Client: The target is the bacterial CRISPR associated protein Cas2.

Target sequence: MKCYLIIYDLRKYGNYDALYEAIKSYGTWGKIAESTWAVVTSQSAAQIRDYLLRFLDNDDRLMVIKSGAEAAWKNTIAKNEWLKEQLIRV

Starting minibinder: SSEVERIIRRGREEAAGYIEEARRLSPLAPPEDRREFSRILRRLLNRSLPGHAREAVEKGIDPEVVYSMAVDQARHLAKYIRRRLEEQQ

In silico complex, binder last:
């Protein structure tokens, strides 16, 4: 299982309900900040991108990046314990 | 509980600022755009926001996460309207 950050910038008013459900469909997810989420999955970044593109407009921006073993954060929406478990490996 | 109620109130207050901005800007747009903005606003207020609250209760999702989604949608609506008005200049 790998943790990915999903970062988007919706250029038009999109279907937020469908996008949110698609991200939450990964089962293990956390909201980091505005337009930034984390998901845990065995899929690749490309597979996540291709899936999420179904719910985005052609002009929307999307980045999917695998988290590394090092991270730091402040005032994220997701709680510290969850972030430590998903982003920090010992 | 009172912590959930506090989070709900705070989220509504933050979203309300963006919703009020959207309401203030919408009349400046052409009639077709105003109709589009009204449909989006009605969906946000009557479906999306209540849906987020219901999901928090039913699925045990952290209310702060749920209301952050609502604030994000409201903020984007205000930004979307502002951008559309600028494109009409």
């Amino acid at each position: 299982m790998k943790c990915y950050l999903i970062i988007y910038d919706l250029r038009k008013y999109g279907n937020y309900d469908a996008l949110y459900e698609a991200i939450k469909s990964y089962g293990t997810w956390g909201k980091i900040a505005e337009s930034t989420w984390a998901v845990v999955t065995s899929q690749s970044a490309a597979q996540i991108r291709d899936y999420l593109l179904r719910f985005l407009d052609n002009d929307d921006r999307l980045m999917v990046i695998k988290s590394g073993a090092e991270a730091a954060w402040k005032n994220t929406i997701a709680k510290n314990e969850w972030l430590k478990e998903q982003l920090i490996r010992v | 509980s009172s912590e959930v109620e506090r989070i709900i109130r705070r989220g509504r207050e933050e979203a309300a600022g963006y919703i009020e901005e959207a309401r203030r800007l919408s009349p400046l747009a052409p009639p077709e755009d105003r109709r589009e903005f009204s449909r989006i606003l009605r969906r946000l207020l009557n479906r999306s926001l209540p849906g987020h609250a219901r999901e928090a209760v039913e699925k045990g999702i952290d209310p702060e996460v749920v209301y952050s989604m609502a604030v994000d949608q409201a903020r984007h609506l205000a930004k979307y309207i502002r951008r559309r008005l600028e494109e009409q200049q």

Consultant: All structures and outcomes here come from computation, and none from experiment.

Client: The first design combines p.Glu55Thr and p.Ser68Gly in the binder. How does it fare?

Consultant: It is a large predicted loss against its parent, the starting design. In the parent, Glu55 on helix 2 forms a salt bridge with target Lys24, while Ser68 on helix 3 hydrogen-bonds to target Lys31 and rests against Ile77. The mutant cannot be placed reliably on the target, and the two mutations' effects cannot be separated.

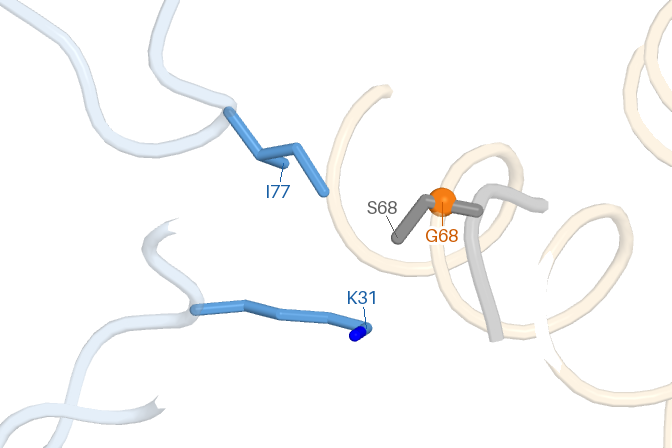
Binder p.Ser68Gly near target Lys31 and Ile77, with the old side chain gray, the new one orange and target residues blue. These views use one predicted model apiece and draw its polar contacts as dashes; the text goes by what most predictions agree on, which may be fewer bonds.

Client: What about p.Ser68Lys alone?

Consultant: It scores below the parent. Lysine keeps the contact with target Ile77 but loses the hydrogen bond to Lys31. That target lysine probably prefers a hydroxyl neighbor to another positive charge.

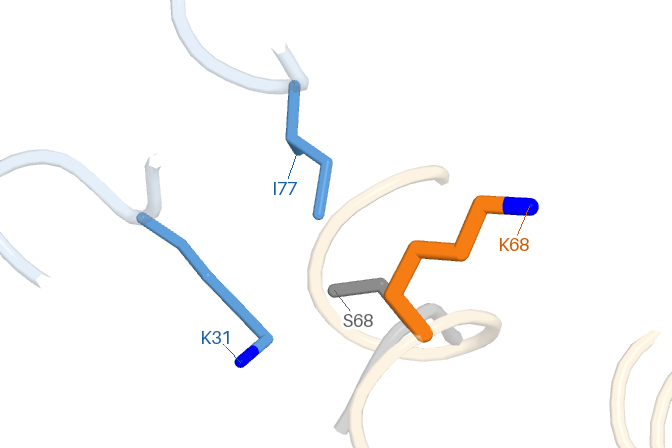
Binder p.Ser68Lys beside target Lys31 and Ile77.

Client: And p.His76Trp, further along helix 3?

Consultant: The predicted effect is strongly negative. His76 nestles among target Leu10, Tyr13 and Tyr16, hydrogen-bonding to the Leu10 backbone and to Tyr16. Tryptophan leaves the binding arrangement uncertain, perhaps because its larger ring system cannot fit there and make both bonds.

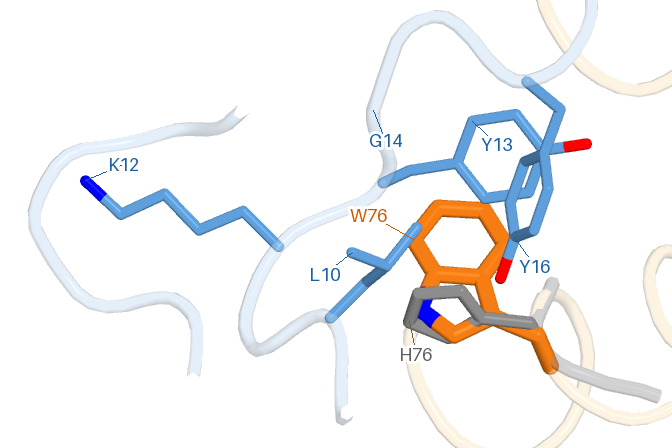
Binder p.His76Trp laid onto the parent's pose, among target Leu10, Tyr13 and Tyr16.

Client: What does p.Ile40Pro do in helix 2?

Consultant: It is expected to hurt badly. Ile40 lies against target Tyr13, and with proline no dependable complex emerges. Proline lacks the backbone hydrogen that a helix relies on, so it may distort helix 2 as well as alter that contact.

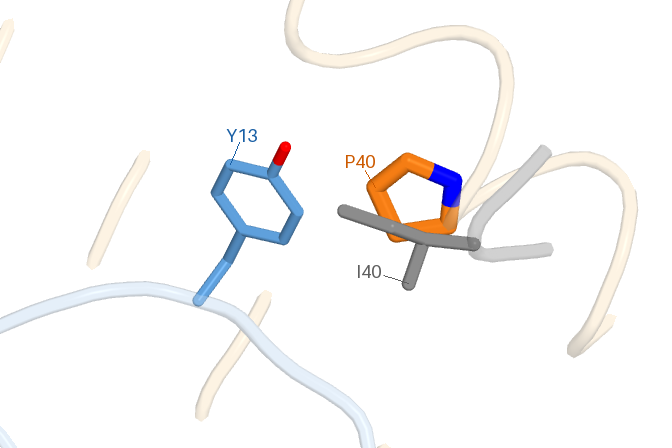
Binder p.Ile40Pro next to target Tyr13.

Client: How about p.Glu55Arg?

Consultant: This design is inferior by the score. Glu55 sits near both target Glu21, a like charge, and target Lys24, its salt-bridge partner. Arginine's contacts are unknown because the binder's placement is uncertain, but the result suggests that pairing with Lys24 matters more than relieving repulsion from Glu21.

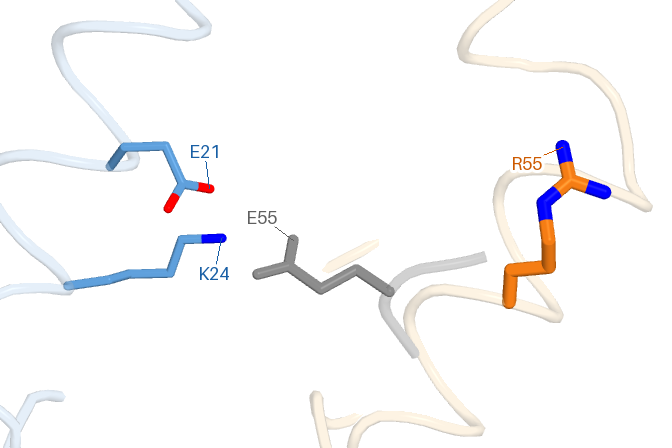
Binder p.Glu55Arg laid onto the parent's pose, near target Glu21 and Lys24.

Client: Suppose helix 3 takes both p.Met69Lys and p.Tyr80Asp.

Consultant: That scores far below the parent. Met69 fits against target Tyr20, Lys31 and Trp37, and binder Tyr80 against target Lys12 and Tyr13. The mutant has no trustworthy docked position. Putting charges on these largely aromatic surfaces is plausibly costly, though either mutation could be responsible.

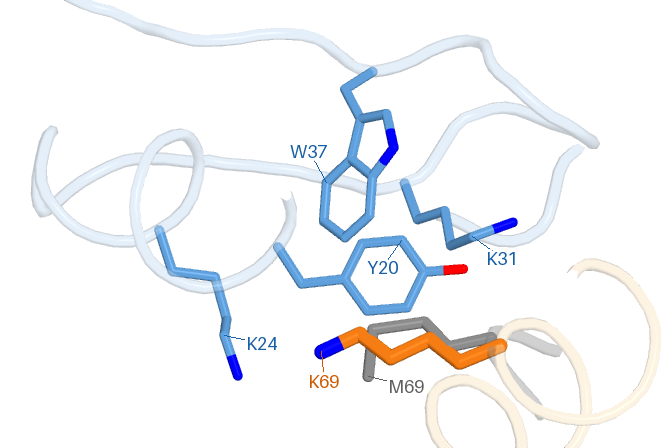
Binder p.Met69Lys laid onto the parent's pose, among target Tyr20, Lys31 and Trp37.

Client: What happens with p.Asp62Gly and p.Met69Ile?

Consultant: The predicted effect is about neutral, so the starting design remains the parent. Glycine removes the binder loop's salt bridge to target Lys79, while isoleucine keeps methionine's partners, target Tyr20, Lys31 and Trp37. Contacts also shift around target Glu34, which gains a hydrogen bond from binder Ser68 and loses its salt bridge to binder Arg75. Position 69 seems to accept another hydrophobic residue, although opposing effects could be canceling.

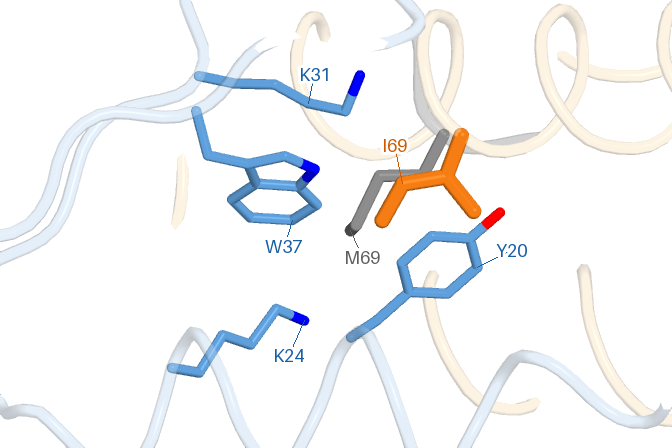
Binder p.Met69Ile among target Tyr20, Lys31 and Trp37.

Client: And p.Arg75Tyr with p.Arg83Asp, both on helix 3?

Consultant: Together they give a predicted loss. Arg75's salt bridge to target Glu34 goes, and tyrosine finds no lasting contact. Arg83 lies along target Arg11 and hydrogen-bonds to its backbone, whereas the short aspartate only grazes it. Binder His76 also loses its bond to target Leu10. New contacts elsewhere apparently do not compensate, and neither mutation can be singled out.

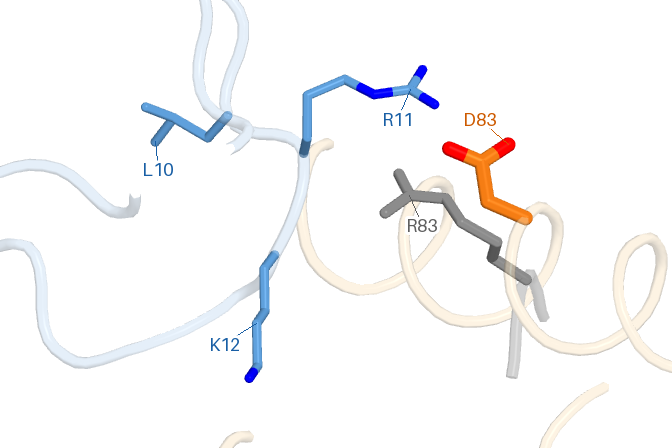
Binder p.Arg83Asp near target Leu10, Arg11 and Lys12.

Client: How do p.Ser68Tyr and p.Tyr80Leu fare together?

Consultant: The design is far inferior by the score, with no reliable placement on the target. Tyrosine may be too bulky for serine's spot beside target Lys31 and Ile77, and leucine may cover target Lys12 and Tyr13 less well than a flat ring does. Either or both could apply.

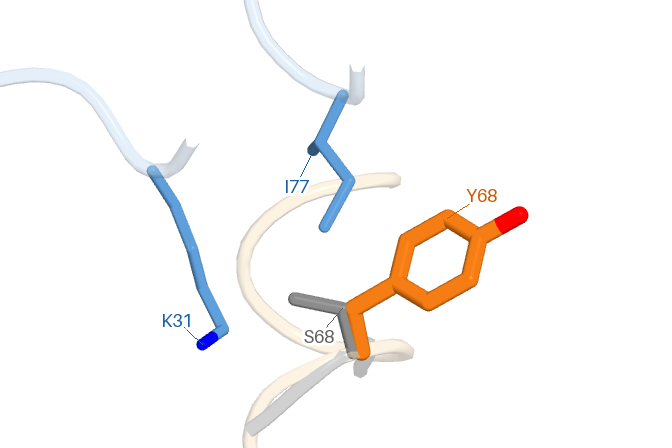
Binder p.Ser68Tyr beside target Lys31 and Ile77.

Client: What about p.Lys79Arg, on the binder's helix 3?

Consultant: It is a predicted gain, and this design becomes the parent. The lysine has no persistent contact, but arginine forms a salt bridge with target Glu34, probably helped by its longer reach and broad charged tip. Binder His76 also shifts its backbone partner from target Leu10 to Lys12.

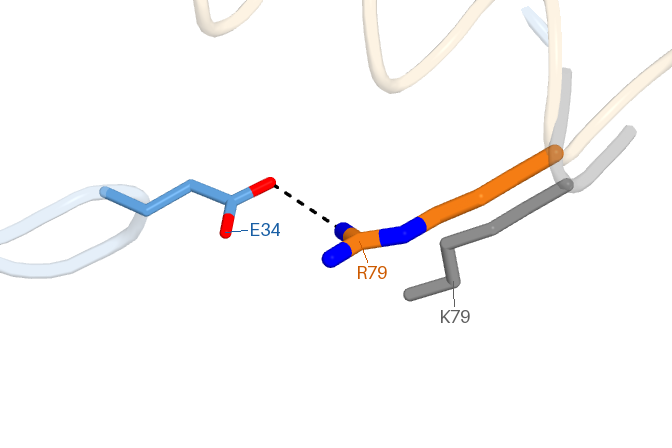
Binder p.Lys79Arg with target Glu34.

Client: On that parent, what does p.Gln73Asn do?

Consultant: It is expected to hurt. Gln73, on helix 3, touches target Tyr16 and Tyr20 and hydrogen-bonds to Asp17. Asparagine has the same amide on a shorter arm and hardly reaches them, so length appears to matter. Binder His52 and Leu77 also lose contact with target Tyr20 and Tyr13, respectively.

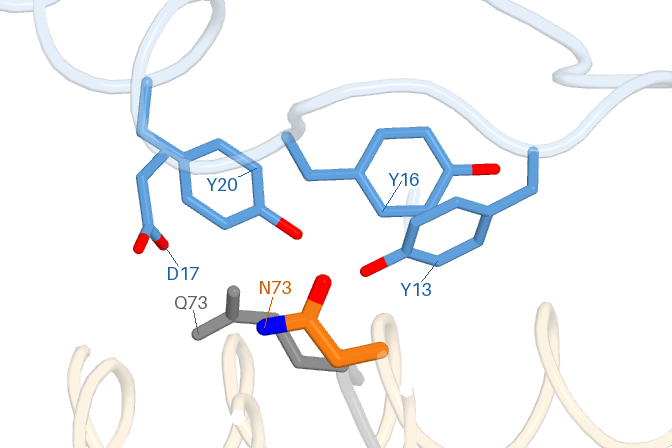
Binder p.Gln73Asn near target Tyr16, Asp17 and Tyr20.

Client: And p.Glu14Arg together with p.Arg75Glu?

Consultant: This scores far above the parent, so both mutations carry forward. Their own contacts do not explain it: position 14, on helix 1, engages the target neither before nor after, and Glu75 gives up arginine's salt bridge to target Glu34. Elsewhere, hydrogen bonds appear from binder His52, Ser68 and the Met69 backbone to target Asp17, Glu34 and Tyr20, respectively. Binder Asp72 no longer sits near the like charge of Glu34, though it and binder Glu64 lose salt bridges. The interface may be settling differently, but neither mutation alone can take the credit.

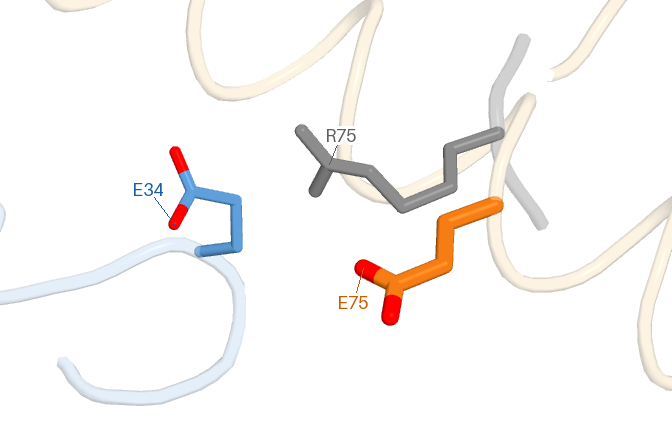
Binder p.Arg75Glu with target Glu34.

Client: What comes of p.Glu64Arg, early in helix 3?

Consultant: It scores about level with the parent and is not kept. Glu64 only brushes target Ile77, while arginine leans on it and hydrogen-bonds to the backbone of target Thr76 and Ile77. However, binder Asp62 loses its salt bridge to target Lys79, which may offset those additions.

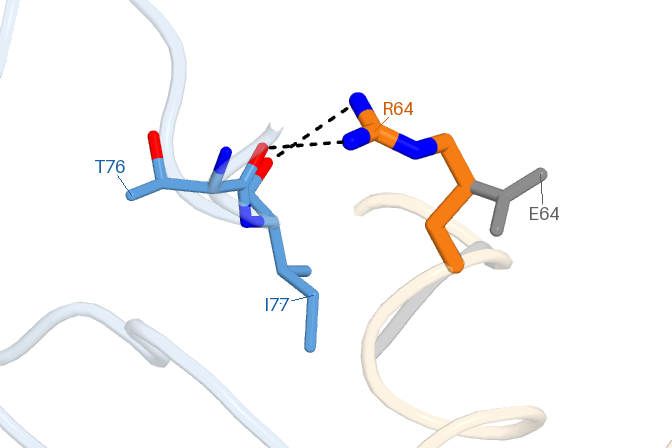
Binder p.Glu64Arg beside target Thr76 and Ile77.

Client: How about p.His76Tyr with p.Arg83Ala?

Consultant: The predicted loss is large, and the complex cannot be modeled with confidence. The parent's His76 hydrogen-bonds to target Leu10 and Tyr16, and its Arg83 to the backbone of target Arg11. As with tryptophan, a larger ring at 76 may not fit, but removing the Arg83 side chain could contribute too.

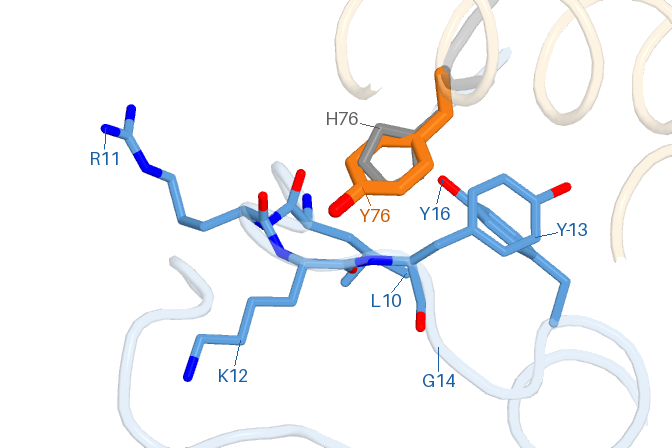
Binder p.His76Tyr laid onto the parent's pose, among target Leu10, Tyr13 and Tyr16.

Client: What does p.Asp72Glu do, in the middle of helix 3?

Consultant: The predicted effect is positive, making this the new parent. Asp72 hydrogen-bonds to target Tyr8, Tyr20 and Ser35. Glutamate drops the Ser35 bond, keeps the others, lies against both tyrosines and adds a salt bridge to target Lys31. Its extra reach seems to outweigh the contacts lost by binder Met69 and Gln73.

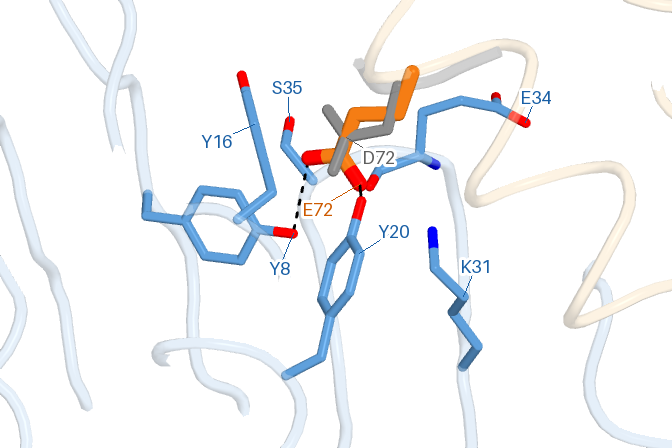
Binder p.Asp72Glu among target Tyr8, Tyr20, Lys31 and Ser35.

Client: And p.Ser48Tyr, on helix 2?

Consultant: It scores below the parent. Serine hydrogen-bonds to target Asp17, whereas tyrosine merely presses against it. Although binder His52 and Arg79 pick up contacts, a well-placed hydroxyl probably suits that carboxylate better than an aromatic ring does.

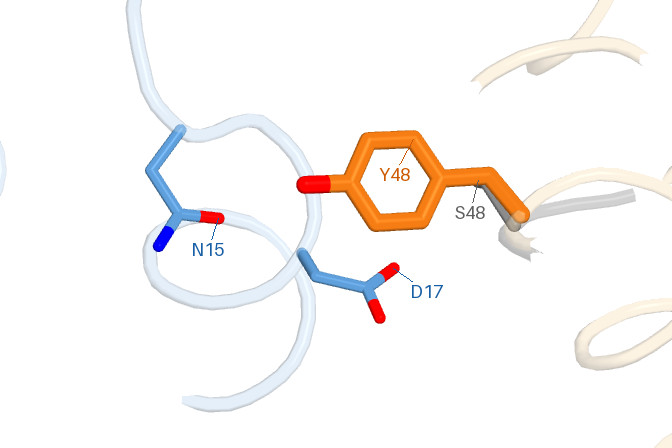
Binder p.Ser48Tyr near target Asn15 and Asp17.

Client: Which design is best overall?

Consultant: The one carrying p.Glu14Arg, p.Asp72Glu, p.Arg75Glu and p.Lys79Arg. It is far superior to the start by the score, and its interface is predicted with confidence.

Final sequence: SSEVERIIRRGRERAAGYIEEARRLSPLAPPEDRREFSRILRRLLNRSLPGHAREAVEKGIDPEVVYSMAVEQAEHLARYIRRRLEEQQ

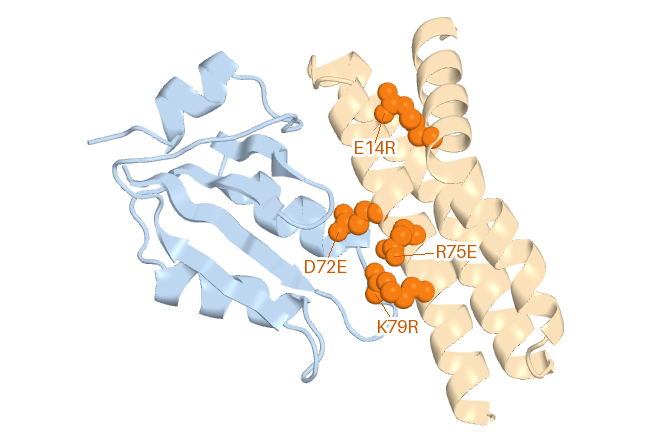
The final complex, with the target pale blue, the binder pale orange and side chains that differ from the start as orange spheres.

Client: So what does this target want from a binder?

Consultant: The predictions favor helix 3 lying across target Tyr13, Tyr16 and Tyr20, with polar side chains of closely matched length. On the binder, that means histidine at 76, glutamine rather than asparagine at 73, and glutamate at 72 to reach target Tyr8, Tyr20 and Lys31. They also favor small hydroxyls at binder positions 48 and 68, facing target Asp17 and Lys31, and glutamate over arginine at 55, facing target Lys24.

Hydrophobic contacts complete the modeled interface. Binder position 69 appears to take methionine or isoleucine against target Tyr20 and Trp37. Binder Ile40, Leu77 and Tyr80 cover target Tyr13, while binder Ile61 and Val65 cover target Trp29. Arginine is favored at binder position 79, though its salt bridge does not persist in the final model, and Arg14 and Glu75 are supported only as a pair. Binder positions 62 and 64 look tolerant.

The predictions argue against proline at binder position 40, larger rings at 76 and bulky replacements for either interface serine. Charges at 69 or 80 and removal of Arg83 also look unfavorable, though that evidence comes only from paired mutations.